# Shaping a minibinder for an Aquitalea DUF4936 protein

The target is a DUF4936 domain-containing protein from Aquitalea, or possibly one domain of it.

Target sequence: MISDFALLQSLQTIEESQPMSCELYVYYKICPEQAPLLLPRLRQMQAGLSAHGVQASLLCRQDEAQQDGLHTWMEVYRQVSDARMFTRQLQQALCDCGLDQVLTARHAEWFVPVAGEERQSRRRE

Starting design, a 65-residue minibinder: QPLTEAQRALQERGGSASGPPGSVAELEEILREYPNEPPAFIAFVKAMLRAAKKREARAAKKKSQ

Modelled complex:
């Protein structure tokens, strides 16, 4: 039988090591002439990814004055519980719809909550 | 900006939001029907075609097992 002290420490360790959630931000430049073809395919791709419990959205930079006439789009994925698994899922989804060969200069940045700034810690309810 | 005829055909055949991804045959037909479209359109369809070829090769391999 494991002692009560050792059991309590192992439960604390599990709690402290569990990540809350991650957010992924993916951005790139797009040619405005391709936007009507890209948008429905990106929406379809994101809808499939959202079936895994991830909140997906697609944004464009508000400032329309872009270098060389390109627009900046940003995919946002929130509530990602397993960043490595999601990275593989996203890459597979891109390949399945052919967007991996169209969106070739994707910049991806992962974020996590600042320590102690989790959503539940800021609530008083 | 309004869709060209080629762009509309691609949306209707090449994987709409409610349908499956476009097949190799459908995408090859678009390239045959619209050979003089701008290079950016042709490149886009070729990217879709490469993805469709991979999907269909995977499906054929599974059926043969």
């Amino acid at each position: 039988m494991i002692s009560d002290f050792a059991l309590l420490q192992s439960l604390q360790t599990i709690e402290e090591s569990q990540p809350m959630s991650c957010e992924l931000y993916v951005y790139y430049k797009i040619c405005p002439e391709q936007a009507p073809l890209l948008l429905p395919r990106l929406r379809q791709m994101q809808a499939g990814l959202s079936a895994h419990g991830v909140q997906a959205s697609l944004l464009c930079r508000q400032d329309e004055a872009q270098q060389d006439g390109l627009h900046t789009w940003m995919e946002v994925y929130r509530q990602v519980s397993d960043a490595r698994m999601f990275t593989r899922q996203l890459q597979q989804a891109l390949c399945d719809c052919g967007l991996d060969q169209v969106l070739t200069a994707r910049h991806a940045e992962w974020f996590v909550p600042v320590a102690g700034e989790e959503r539940q810690s800021r609530r008083r309810e | 900006q309004p869709l060209t005829e080629a762009q509309r055909a691609l949306q209707e055949r090449g994987g709409s939001a409610s349908g499956p991804p476009g097949s190799v045959a459908e995408l090859e037909e678009i390239l045959r029907e619209y050979p003089n479209e701008p290079p950016a359109f042709i490149a886009f369809v070729k990217a879709m075609l490469r993805a469709a070829k991979k999907r269909e090769a995977r499906a054929a391999k599974k059926k043969s097992q």

The site is mostly helical, spanning target residues Gln34 to Ala47 and Cys95 to Val102. All structures and binding changes here are computed, and none is confirmed by measurement. Every replacement is made in the binder, on the running best.

## Trial 1

How would Ala51→Asp change the binder's engagement with the target?

Result: It weakens predicted engagement. Ala51, in helix 3, only grazes target residues Cys95 to Gly98, and the variant has no reliable pose. A negative charge near the target's Asp96 is probably repelled.

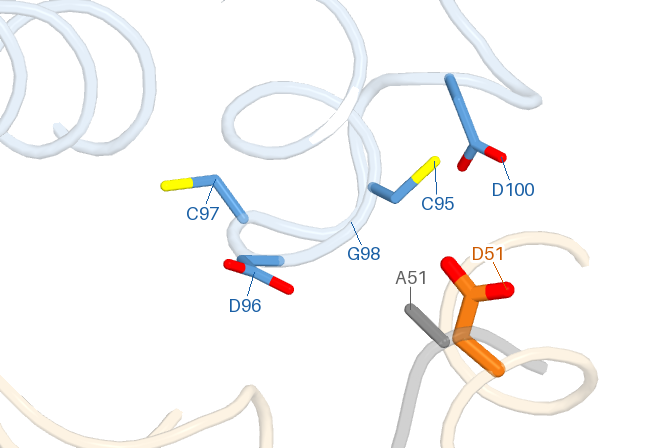
Ala51→Asp near target Cys95 to Gly98 and Asp100, with the old side chain gray, the new one orange and target residues blue. The close-ups each come from a single predicted structure, whose polar contacts are dashed; the text follows the consensus of the predictions, so the two can differ.

## Trial 2

Judge the Gln1→Lys and Phe44→Leu variant: does binding drop?

Result: Yes, predicted binding drops. Gln1, in a loop, has no lasting contact, while Phe44, in helix 3, rests against target Leu37, Leu38, Arg41 and Val102. No dependable pose emerges. Reduced hydrophobic coverage could be responsible, but the replacements are not separated.

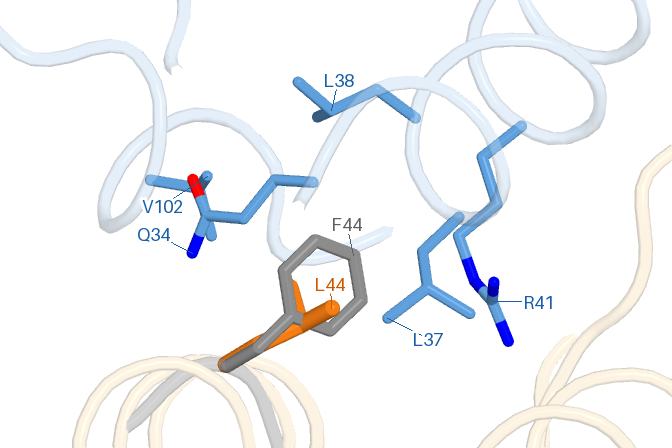
Phe44→Leu, overlaid on the earlier pose, with target Leu37, Leu38, Arg41 and Val102.

## Trial 3

Good or bad for binding: Gly14→Val?

Result: Bad, by prediction. Gly14, in helix 1, brushes the target's Arg41, and with valine the pose becomes uncertain. The position may need glycine's small size or backbone freedom.

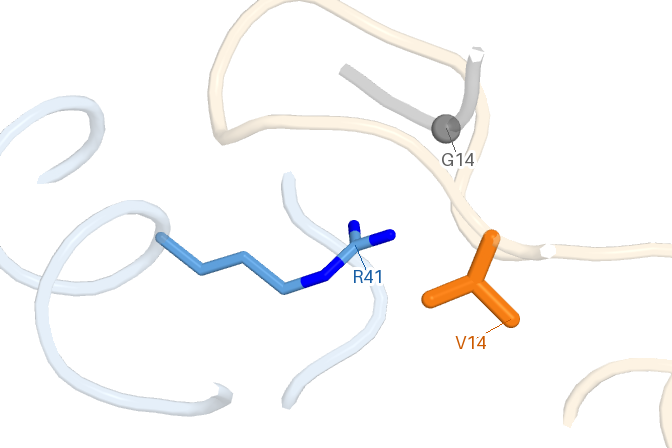
Gly14→Val beside target Arg41.

## Trial 4

How would Ala51→Lys change engagement?

Result: Predicted engagement stays about the same. Where alanine hardly touched, lysine hydrogen-bonds to the target's Cys95 backbone, lies against Gly98 and forms a salt bridge with Asp100. The pose shifts, adding contacts elsewhere but costing binder Ser16 and Gly19 their hydrogen bonds to target Gln44. Gains and losses seem to cancel, and Ala51 stays.

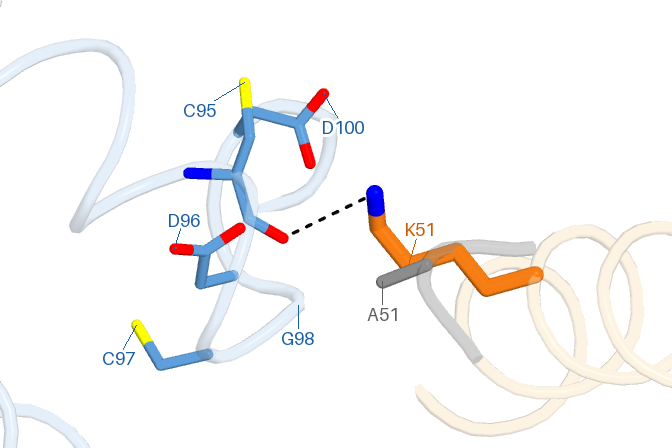
Ala51→Lys near target Cys95 to Gly98 and Asp100.

## Trial 5

Judge the Gly15→Leu variant: does binding drop?

Result: Yes, it is predicted to drop. Gly15, in the loop after helix 1, skims target Arg41 and Gln44. The variant cannot be placed with confidence, perhaps because leucine crowds the loop or restricts its turn.

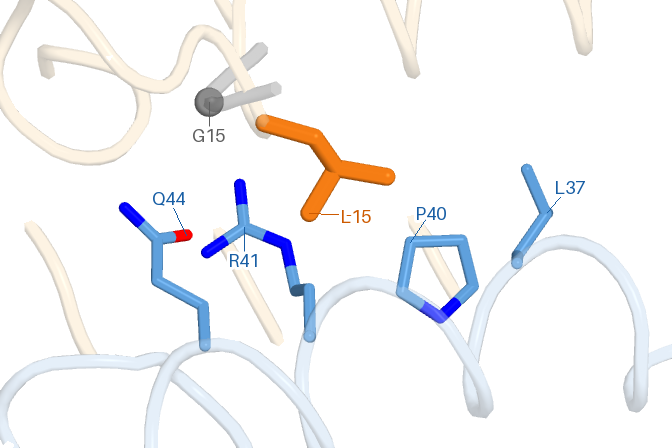
Gly15→Leu near target Leu37, Pro40, Arg41 and Gln44.

## Trial 6

Good or bad for binding: Leu10→Asp with Phe44→Gln?

Result: Bad, in the model. Leu10, in helix 1, joins Phe44 in covering target Leu37 and Arg41, and the variant has no trustworthy pose. Polar groups probably suit this greasy patch poorly, though neither replacement can be singled out.

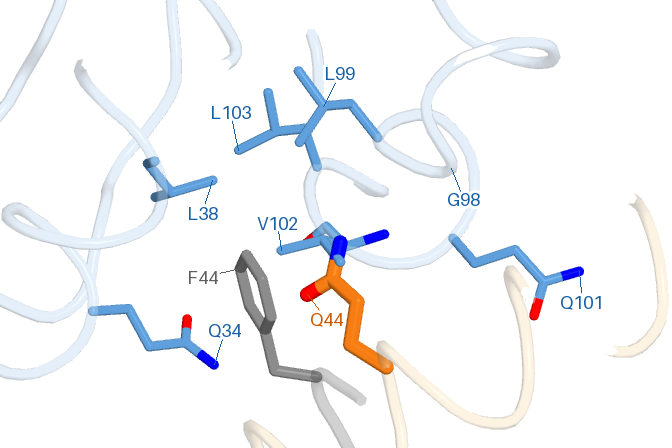
Phe44→Gln, overlaid on the earlier pose, with target Gln34, Leu38, Leu99 and Val102.

## Trial 7

How would Gln11→His with Met48→Val change engagement?

Result: Predicted engagement is roughly unchanged. In helix 1, histidine settles on target Pro40, which glutamine only grazed. In helix 3, the shorter valine keeps methionine's contact with target Arg41 but no longer reaches Cys97 or Gly98. The effects may offset each other, and neither replacement is kept.

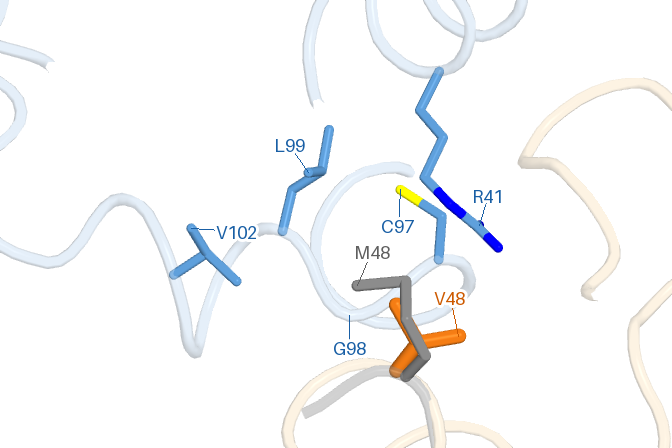
Met48→Val near target Arg41, Cys97 and Gly98.

## Trial 8

Judge the Phe44→Met variant: does binding drop?

Result: Yes, modelled binding drops, and no clear pose is found. Methionine is hydrophobic but flexible, so this design may rely on the rigid ring to cover the patch around target Leu37, Leu38 and Val102.

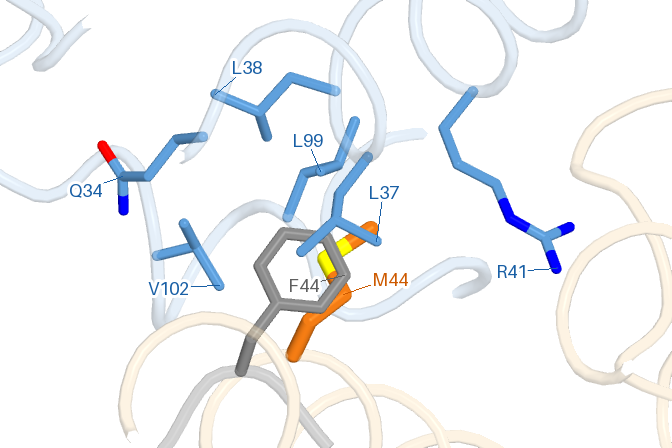
Phe44→Met near target Leu37, Leu38, Arg41 and Val102.

## Trial 9

Good or bad for binding: Ala40→Phe?

Result: Good, by prediction. Ala40, in helix 3, scarcely reaches target Gln34, whereas phenylalanine packs against Gln34, Leu37 and Val102. Burying this surface apparently outweighs the loss of two binder links, Leu10 to target Leu37 and Gly19 to target Gln44. This variant becomes the running best.

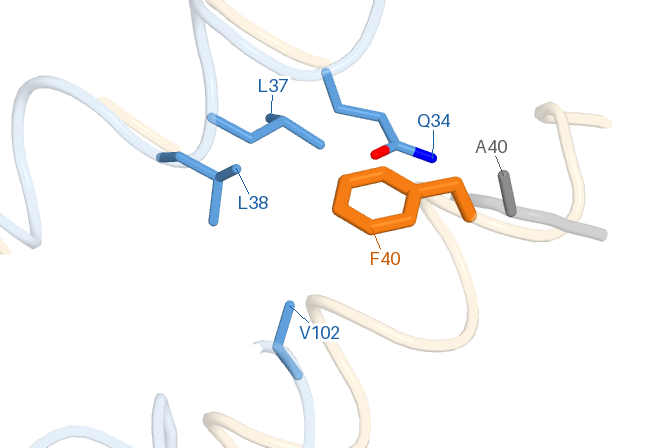
Ala40→Phe with target Gln34, Leu37, Leu38 and Val102.

## Trial 10

How would Arg50→Glu change engagement?

Result: It makes little predicted difference. Arg50, in helix 3, hydrogen-bonded to target Gln101 at the start but now only brushes it, and glutamate makes no lasting contact. The position seems peripheral enough to tolerate a charge reversal. Arg50 stays.

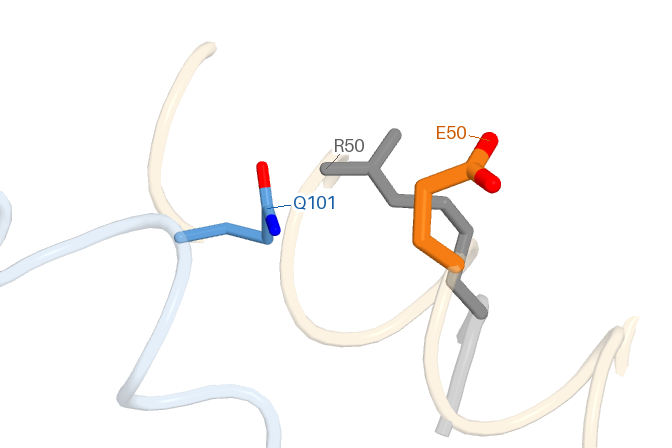
Arg50→Glu beside target Gln101.

## Trial 11

Judge the Gln11→Tyr variant: does binding drop?

Result: No, it is expected to hold steady. Gln11 now rests on target Pro40, and tyrosine does the same. The larger ring finds no additional partner, which may be why it adds nothing. Gln11 stays.

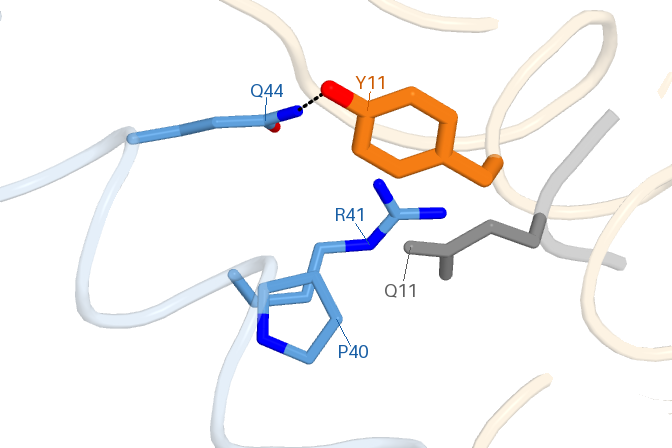
Gln11→Tyr near target Pro40, Arg41 and Gln44.

## Trial 12

Good or bad for binding: Phe44→Leu?

Result: Good, with a large predicted gain, and the variant becomes the running best. Phenylalanine touched target Leu37, Leu38, Arg41, Leu99 and Val102. Leucine keeps only Leu37, while binder Ala47 comes to rest on target Gly98 and Gln101.

With binder Phe40 covering part of the patch, a smaller residue at 44 may let helix 3 seat better. That would fit Trial 2, where leucine had no Phe40 beside it, although Gln1→Lys clouds the comparison.

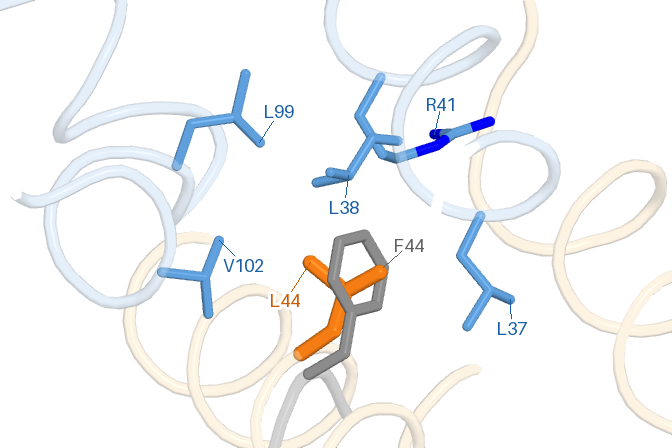
Phe44→Leu with target Leu37, Leu38, Arg41, Leu99 and Val102.

## Trial 13

How would Gly14→His change engagement?

Result: It sharply weakens predicted engagement. The Gly14 backbone now hydrogen-bonds to target Arg41. Histidine keeps that bond and adds one to target Gln44, but binder Gly15 loses its own bond to Arg41. This exchange hardly explains so large a fall. As with valine, a side chain here may strain the turn.

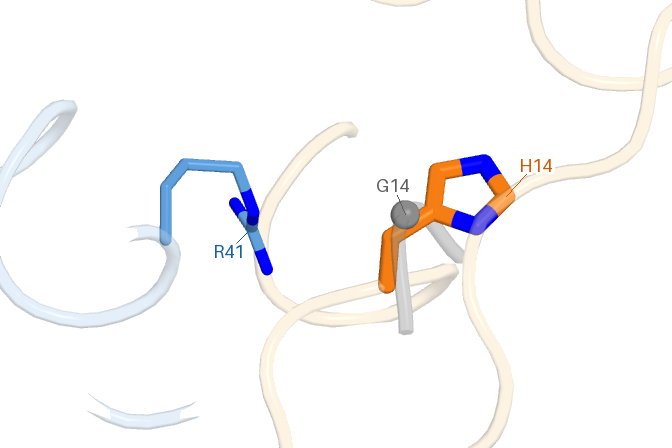
Gly14→His beside target Arg41.

## Trial 14

Judge the Arg55→Val variant: does binding drop?

Result: Yes, predicted binding drops steeply. Arg55 reaches from helix 3 to hydrogen-bond with the target's Asp96 backbone, while valine makes no lasting contact. Valine removes a positive charge near an acidic residue and is also a poorer helix former, and both may matter.

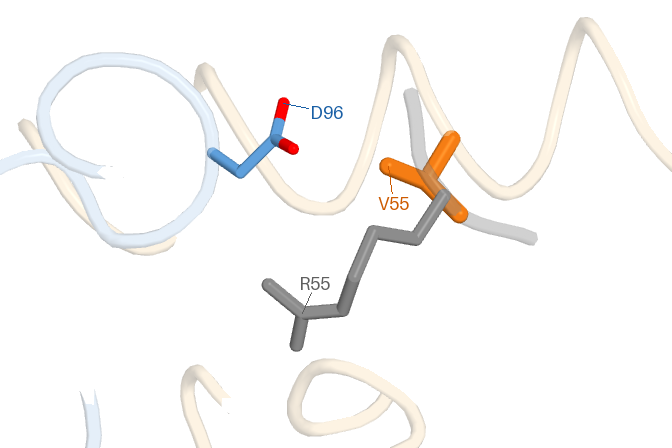
Arg55→Val beside target Asp96.

## Trial 15

Good or bad for binding: Ser16→Gln with Lys54→Arg?

Result: Good, in the model, and both replacements join the running best. In the loop, glutamine retains serine's backbone hydrogen bond to target Gln44. In helix 3, Lys54 had no steady partner, but arginine hydrogen-bonds to the target's Cys95 backbone. That bond is a plausible source of the gain, though neither replacement is tested alone.

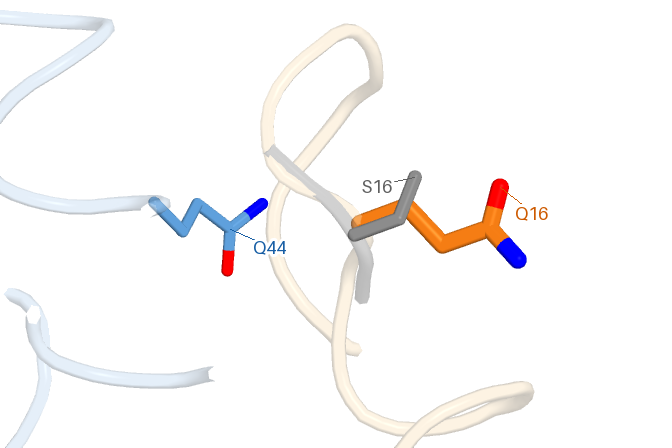
Ser16→Gln beside target Gln44.

## Trial 16

How would Gln16→Tyr change engagement?

Result: It greatly weakens predicted engagement. The binder takes a different pose, and position 16 trades its backbone bond to target Gln44 for glancing contacts with target Lys29, Gln34, Val102, Thr104 and Ala105. A bulky ring may not fit where serine and glutamine do.

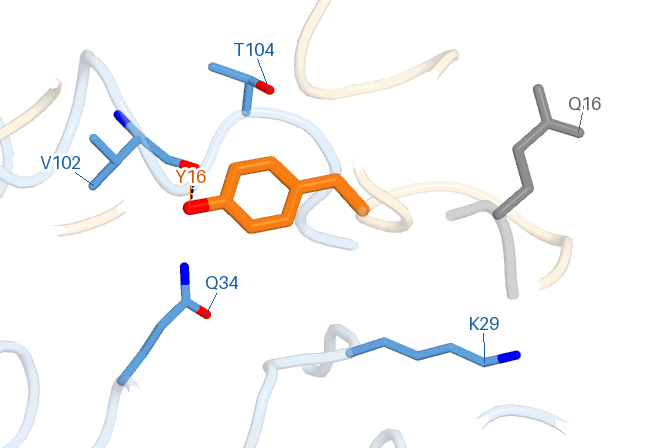
Gln16→Tyr, with the earlier binder overlaid on the variant's pose, near target Lys29, Gln34, Val102 and Thr104.

## What the target wants

The overall best comes from Trial 15 and carries Ser16→Gln, Ala40→Phe, Phe44→Leu and Lys54→Arg. It is predicted to bind far better than the start, with a confidently modelled interface.

Final design: QPLTEAQRALQERGGQASGPPGSVAELEEILREYPNEPPFFIALVKAMLRAAKRREARAAKKKSQ

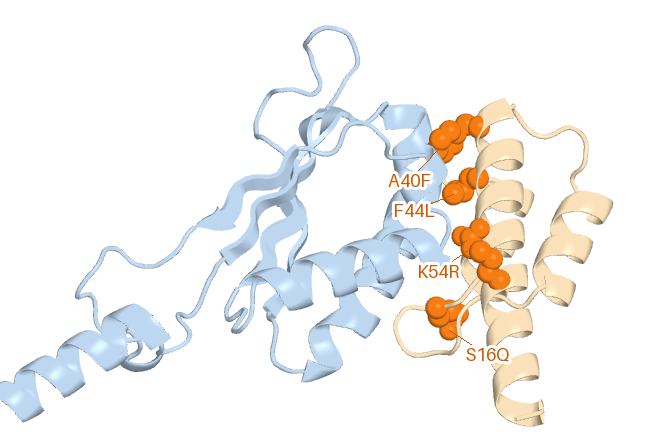
The whole final complex, with the target pale blue, the binder pale orange and the changed side chains as orange spheres.

The predictions favor well-fitted hydrophobic cover for target Leu37, Leu38 and Val102. Binder Phe40 spans the patch, with Phe41 and Leu44 on target Leu37 and Met48 against target Arg41. Leucine is favored at 44 when Phe40 is present.

They also favor glycines at binder positions 14 and 15 and serine or glutamine at 16, whose backbones hydrogen-bond to target Arg41 and Gln44. Further along helix 3, long, positive side chains suit the target's Cys95 and Asp96: Arg54 and Arg55 bond to the backbone there, and Arg58 forms a salt bridge with Asp96.

Binder positions 11 and 50 appear tolerant. The predictions argue against replacing either glycine, an aromatic ring at 16, an acid at 51, a short hydrophobic side chain at 55, and polar residues at 10 and 44 together.